# Fitting a nanobody to a Trichoplax thioredoxin domain

The target is thioredoxin domain-containing protein 17 from Trichoplax, possibly a single domain of it: MARLAVVGLKELLQVIAENKSRYTTIFVKYYGDYDDHGLSWCPDCVKAEPIIDKIFSELKDNVLLVSCAVGDRPKWKDQENEFRKHEIIQLKSIPTLIEWGTVRYFT

The starting binder is a nanobody of 114 residues: QVQLVESGGGLVQAEGSLRLSCLVSGDFLYGYSEGWYRQAPGKQREFVARILGLRTKKYADSVRGRFTISKDNSKKTLYLQMGSLQPEDTAVYYCRLILFGDYWGQGTQVTVSS

Predicted complex (target, then binder):
């Protein structure tokens, strides 16, 4: 399995397009941006990180995990946030883990 | 397992240049945040520069215009090009990666003489 991280919607769509044919399954983890000390401003995201990391570290399949930063706290709280407004993504909360191309959510 | 190995430090005269390198090993394609920090004697470690995601760069005010951060994902190497060096830039420089964890290198000494 492989892992990468992107910032914002444009980077997310780019890496999914570039990796679509390489991996059987692509998961996306949406979370609040990290500060200079390596901690997300989002407490629930911080709590979820080691759990998600452990689950994916045990996978042997051809899986890609994309971690996607959706903004700092003001940007996430703005209802005009690109992930909230996106016609398909329509992100409502963070952290959110999904299988790309489905509506399956994991918490 | 992620390992960071810095190189390129040394002694340089004021107004000189150095390029620091950080080789990143591990099972990943891109990091969330890759950056440089420094610690001068008797001071706290301070932020220098970082790349967020694929291309977003940020710099501390004290180095903006003089230092350039870049990376080569094919070589898994992060660079810090340091120009117009001054004695106050003397410090141990650390490479840092945030990707499913917070990882630091061992540091490389940069000494700028007057």
């Amino acid at each position: 399995m492989a892992r990468l991280a992107v910032v914002g919607l444009k980077e997310l769509l780019q890496v999914i397009a570039e990796n679509k044919s390489r991996y059987t399954t692509i998961f996306v983890k949406y979370y609040g941006d990290y500060d200079d000390h390596g901690l997300s401003w989002c407490p629930d995201c911080v709590k979820a990180e080691p759990i998600i990391d452990k689950i994916f570290s045990e996978l042997k399949d051809n899986v890609l995990l994309v971690s996607c930063a959706v903004g700092d706290r003001p940007k996430w709280k703005d209802q005009e946030n690109e992930f909230r407004k996106h016609e398909i993504i329509q992100l409502k909360s963070i952290p959110t883990l999904i299988e790309w191309g489905t509506v399956r959510y994991f918490t | 397992q992620v390992q960071l190995v810095e190189s390129g430090g040394g002694l340089v005269q004021a107004e000189g240049s150095l390029r620091l390198s950080c080789l990143v090993s591990g099972d990943f394609l891109y990091g969330y945040s890759e950056g440089w920090y420094r610690q001068a004697p008797g001071k706290q470690r301070e932020f220098v520069a970082r790349i967020l995601g694929l291309r977003t760069k940020k710099y501390a005010d004290s180095v903006r215009g003089r230092f350039t951060i870049s990376k080569d994902n094919s070589k898994k190497t992060l660079y810090l090009q340091m120009g117009s060096l001054q004695p106050e830039d003397t410090a141990v420089y650390y490479c840092r990666l945030i990707l499913f964890g917070d990882y630091w290198g061992q540091g490389t000494q940069v000494t700028v003489s007057s």

Both chains are numbered sequentially, with no antibody scheme. All structures and outcomes here come from computation, and none from experiment.

The site includes the target's first strand, around Arg3 to Val7, the neighbouring strands, a helix bearing Glu11, Gln14 and Val15, and a loop from Asp33 to Gly38. The binder's CDR1 loop lies along the first strand, CDR2 reaches the helix, and all three CDRs meet the target loop. Each round makes replacements in the parent sequence, meaning the best design so far.

Round 1. With valine in place of Tyr32 and tyrosine in place of Leu54, the binder is predicted to underperform the parent sequence. No reliable pose emerges. Tyr32 had packed against the target's Val7, Tyr31, Tyr34 and Ala69, and Leu54 against its Glu11 and Val15. Shrinking one side chain or enlarging the other could spoil the fit.

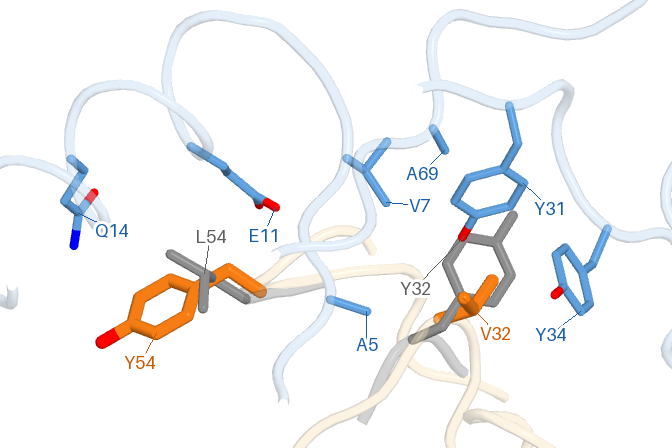
Valine at 32 and tyrosine at 54, overlaid on the parent pose near target Val7, Glu11 and Tyr34, with old side chains gray, new ones orange and target residues blue. Each close-up shows one of several predicted models, with close polar atoms joined by dashes; only those that persist from model to model count as bonds in the text.

Round 2. Basically, valine in place of Gly53 pushes predicted binding downward. The glycine grazes the target's Ala5, Val6, Val7 and Glu11, whereas the variant has no dependable pose. There may be no room for a side chain, or CDR2 may need glycine's backbone flexibility.

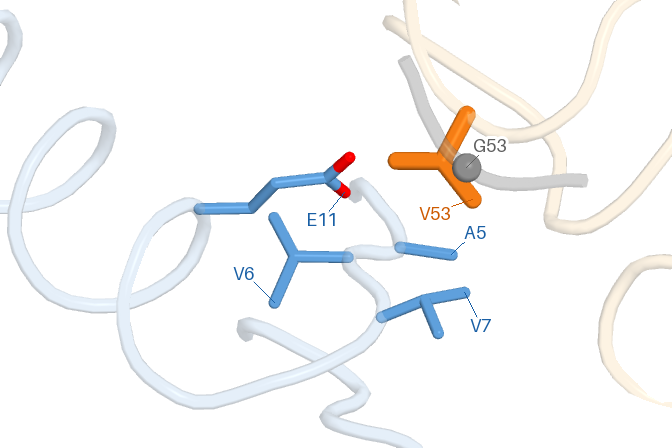
Valine at 53 beside target Ala5, Val6, Val7 and Glu11.

Round 3. Consider methionine in place of Gly53 and lysine in place of Leu54. Predicted affinity falls relative to the parent sequence, and the pose is again uncertain. Lysine could in principle pair with the target's Glu11, but it gives up a hydrophobic side chain beside Val15, and methionine may crowd position 53.

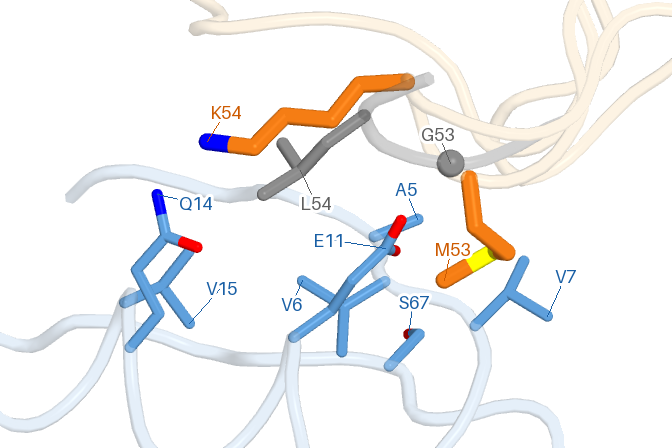
Methionine at 53 and lysine at 54, overlaid on the parent pose near target Val7, Glu11 and Val15.

Round 4. With leucine in place of Ile98, the binder outperforms the parent sequence in the model, and the replacement is kept. Both isomers pack against the target's Tyr34 and Gly38. The pose shifts, however, and backbone hydrogen bonds to the target's Arg3 and Ala5 pass from binder residues 29 and 30 to 30 and 31. The contacts at 98 alone do not explain the gain.

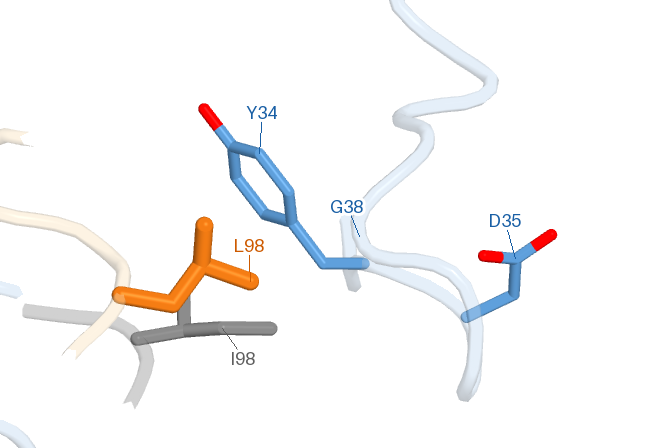
Leucine at 98 beside target Tyr34, Asp35 and Gly38.

Round 5. Together, isoleucine in place of Phe28 and glycine in place of Leu99 push predicted binding sharply upward, and both carry forward. Isoleucine packs against the target's Arg3, which phenylalanine only brushed in the parent. Glycine gives up leucine's packing on the target's Tyr31 and Tyr34. The pose moves again, and the binder's Asp27 and Leu29 now bond backbone to backbone with Arg3. Better strand pairing may be the reason, though this round cannot divide the credit.

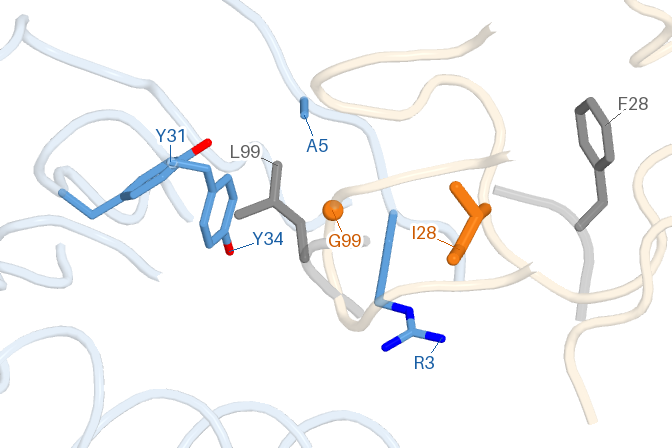
Isoleucine at 28 and glycine at 99 with target Arg3, Ala5, Tyr31 and Tyr34.

Round 6. Consider methionine in place of Gly31 and tyrosine in place of Leu98. Predicted affinity drops steeply. Methionine finds no lasting contact where glycine skimmed the target's Ala5, while tyrosine keeps leucine's partners. The binder shifts, gaining contacts with the target's Tyr34 and Asp36 but losing the hold of Asp27 and Ile28 on Arg3, which looks like a poor trade.

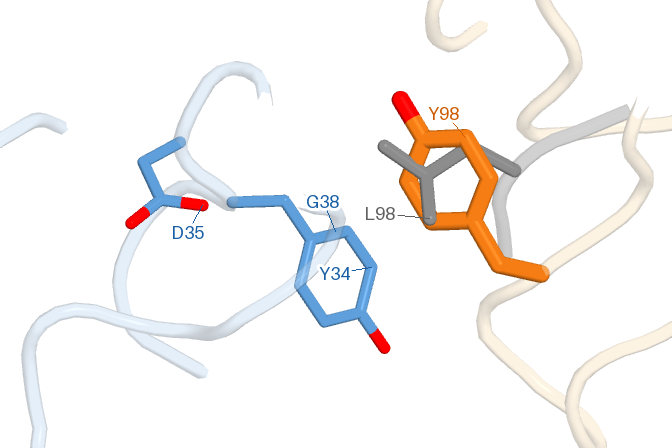
Tyrosine at 98 beside target Tyr34, Asp35 and Gly38.

Round 7. With glutamate in place of Asp27 and lysine in place of Arg96, the binder is predicted to fall far short of the parent sequence. Asp27 had a salt bridge and a backbone bond to the target's Arg3; in the shifted pose, glutamate merely grazes the target's Ser57. Lysine loses Arg96's hydrogen bond to the backbone of the target's Asp36. Both charges are preserved, so side-chain geometry seems to matter at one position or both.

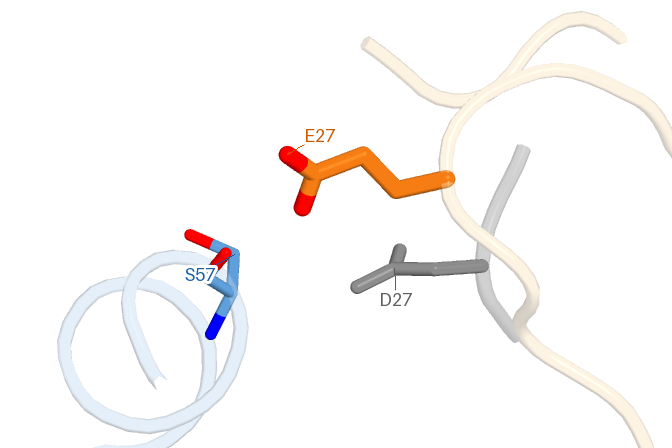
Glutamate at 27 near target Ser57, with the old binder overlaid on the new pose.

Round 8. Lysine in place of Ile28 and tyrosine in place of Gly53 drive predicted binding far downward. The model finds no trustworthy pose. Lysine puts a positive charge where isoleucine rested on the target's positive Arg3, and tyrosine brings a large ring to the spot beside Val7 and Glu11. Either could be responsible.

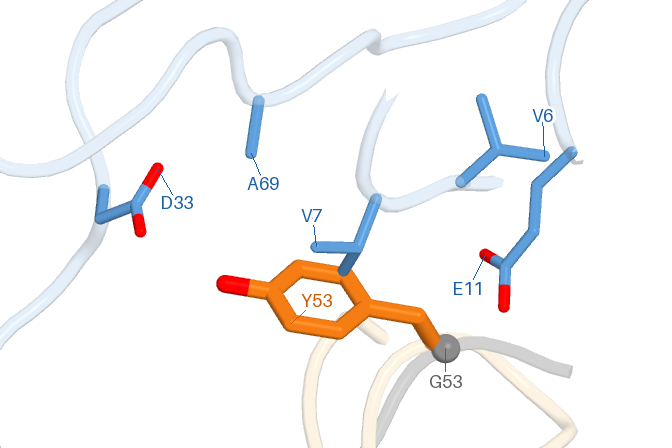
Tyrosine at 53, overlaid on the parent pose near target Val6, Val7 and Glu11.

Round 9. Consider lysine in place of Phe100. The binder's predicted affinity is greatly lowered. The ring had covered the target's Arg3, Leu4, Ala5, Leu65 and Ser67. Lysine instead touches the target's Asp53 and sits close to Arg3, a like charge, while the binder's Leu29, Leu52 and Leu98 each lose a contact. Lost packing and repulsion probably both contribute.

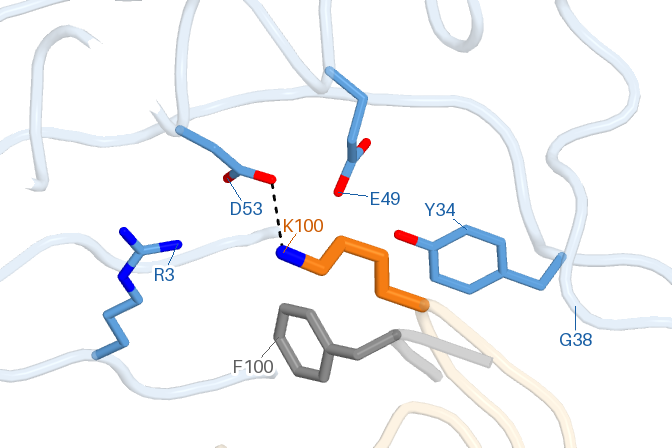
Lysine at 100 near target Arg3 and Asp53, with the old binder overlaid on the new pose.

Round 10. With phenylalanine in place of Tyr32, the binder underperforms the parent sequence in the prediction. The ring still packs against the target's Val7, Tyr34 and Ala69 and adds Asp33, but the binder's Leu52 loses touch with Val7. Only a hydroxyl has gone, so that group may help seat the ring, although the contacts leave this open.

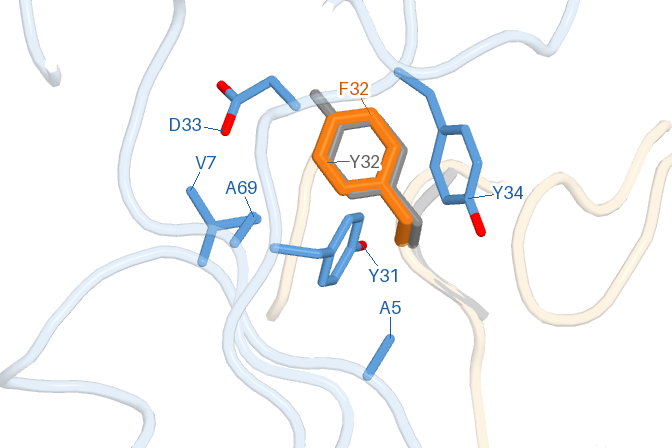
Phenylalanine at 32 among target Val7, Asp33, Tyr34 and Ala69.

Round 11. Basically, phenylalanine in place of Ile28 moves modelled binding downward. The restored ring does pack on the target's Arg3, but Asp27 loses its backbone bond there and Leu52 leaves the target's Val7. This isolates half of round 5 and favors isoleucine, perhaps because its branched side chain suits an extended strand.

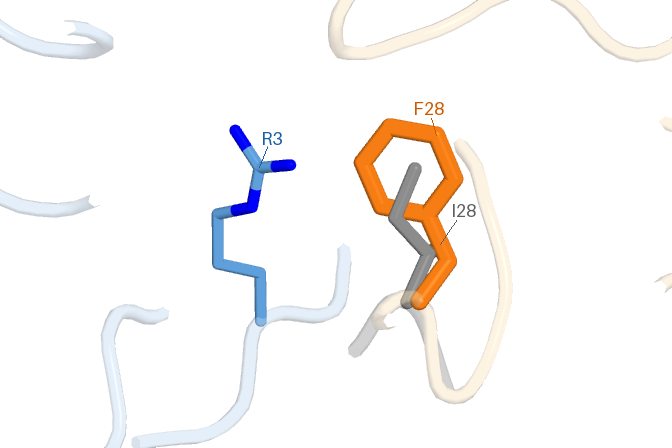
Phenylalanine at 28 beside target Arg3.

Round 12. Consider methionine in place of Tyr32. Predicted affinity ends up far below that of the parent sequence. Methionine touches the target's Tyr31 and Tyr34 but gives up Val7 and Ala69, and despite some new contacts elsewhere, Arg96 loses its bond to the target's Asp36. A flexible chain appears to fill this space less well than a flat ring.

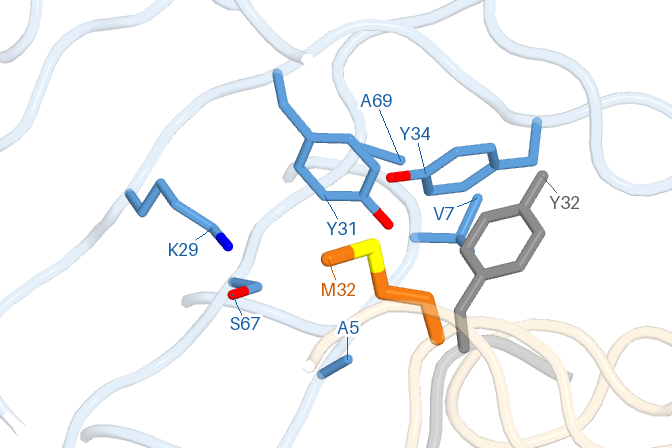
Methionine at 32 among target Val7, Tyr31, Tyr34 and Ala69.

Round 13. With arginine in place of Tyr32 and glutamine in place of Leu98, the binder is expected to trail the parent sequence badly. Arginine forms a salt bridge with the target's Asp33 but loses Ala69. Glutamine lets go of the target's Tyr34 and only skims His37 and Gly38, and Arg96's bond to Asp36 disappears. The new charge pair apparently cannot make up for these losses.

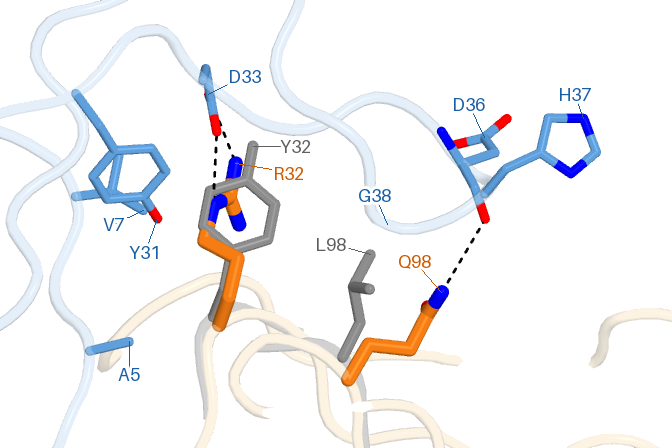
Arginine at 32 and glutamine at 98 near target Val7, Asp33, His37 and Gly38.

Round 14. Glycine in place of Tyr30 nudges nothing else out of contact and pushes predicted binding upward, so it joins the parent sequence. Tyrosine's packing on the target's Leu4 is gone, but the backbone bond to Ala5 survives, and the binder's Leu54 gains contact with the target's Val6. Removing the ring may let the loops settle more comfortably.

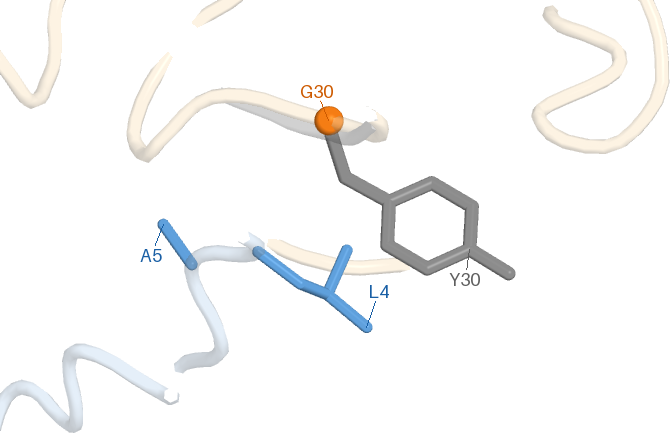
Glycine at 30 beside target Leu4 and Ala5.

Round 15. Consider arginine in place of Gly30. Predicted affinity is about level with the parent sequence, and glycine stays. Arginine makes the same backbone bond to the target's Ala5 and adds nothing. Since a long side chain is tolerated, tyrosine's drawback probably involved its shape more than size alone.

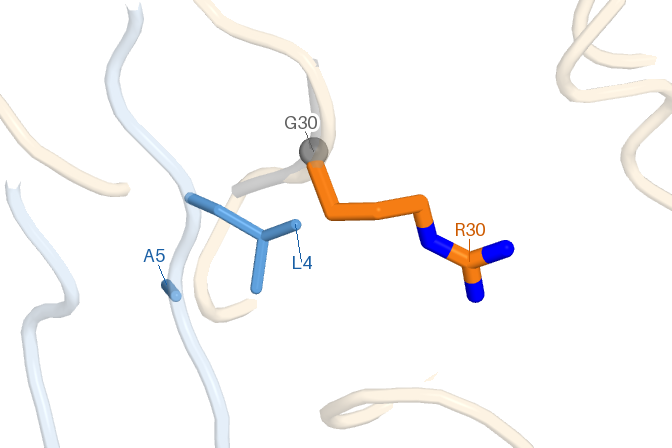
Arginine at 30 beside target Leu4 and Ala5.

Round 16. With valine in place of Arg96, the binder is modelled as much weaker than the parent sequence. Arginine donates a hydrogen bond to the backbone of the target's Asp36, whereas short, nonpolar valine makes no stable contact. Lysine also missed this bond in round 7, which suggests that it takes arginine's reach and guanidinium group.

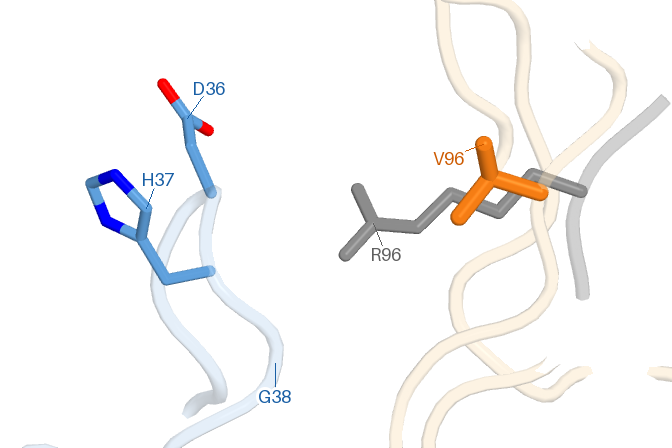
Valine at 96 near target Asp36, His37 and Gly38.

Round 17. Basically, serine in place of Arg55 and asparagine in place of Gly99 send predicted binding downward. Serine drops arginine's hydrogen bond to the target's Gln14 and only brushes Glu11. Asparagine adds bonds to the target's Tyr31, Tyr34 and Ser67, yet Arg96 loses Asp36. The new bonds seem not to repay the lost ones, though neither replacement is tested alone.

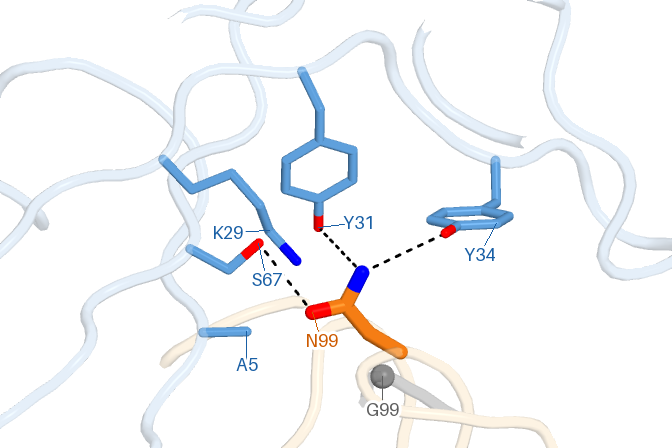
Asparagine at 99 among target Tyr31, Tyr34 and Ser67.

Round 18. Consider isoleucine in place of Leu29. Affinity is predicted to be essentially unchanged, and leucine remains. Both residues pack on the target's Ala2 and Leu4 and make the backbone bond to Arg3, so either hydrophobic shape seems to serve.

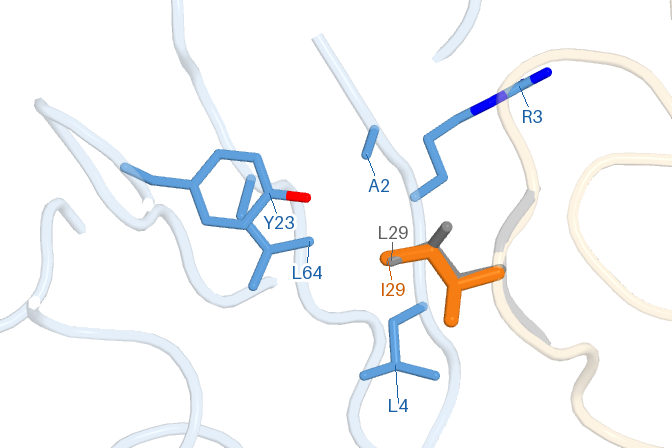
Isoleucine at 29 beside target Ala2, Arg3 and Leu4.

The best design is the one from round 14, with isoleucine in place of Phe28, glycine in place of Tyr30, leucine in place of Ile98 and glycine in place of Leu99. It is predicted to bind far better than the start, with a confidently modelled interface.

Its sequence is: QVQLVESGGGLVQAEGSLRLSCLVSGDILGGYSEGWYRQAPGKQREFVARILGLRTKKYADSVRGRFTISKDNSKKTLYLQMGSLQPEDTAVYYCRLLGFGDYWGQGTQVTVSS

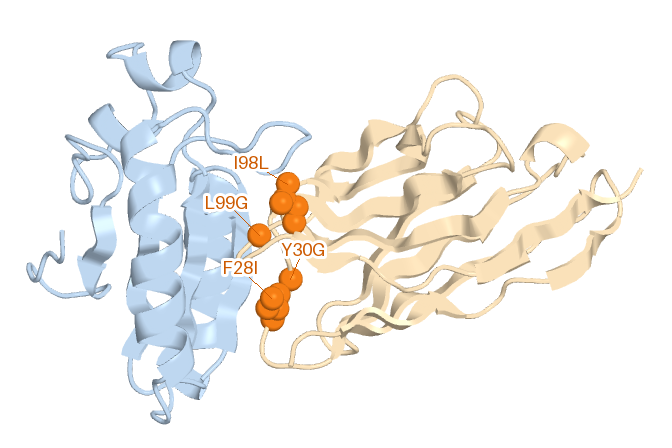
The final complex, with the target pale blue, the binder pale orange and side chains that differ from the start as orange spheres.

For this target, the predictions favor a CDR1 that pairs backbone to backbone with Arg3 and Ala5. On the binder, that goes with Asp27 for the salt bridge, isoleucine at 28, leucine or isoleucine at 29, and glycine or arginine at 30. They favor aromatic rings at two positions: Tyr32 against the target's Val7, Tyr34 and Ala69, and Phe100 over its first strand. At the target loop, they prefer the binder's Arg96 bonded to the Asp36 backbone and Leu98 on Tyr34 and Gly38.

Support is less direct for the binder's Leu54 and Arg55 at the helix and for Gly99, which changed only in pairs, and for Arg50, whose salt bridge to the target's Asp36 was never tested. The predictions argue against side chains at binder position 53, positive charge near the target's Arg3, and new polar contacts that come at the expense of the strand pairing or Arg96's bond.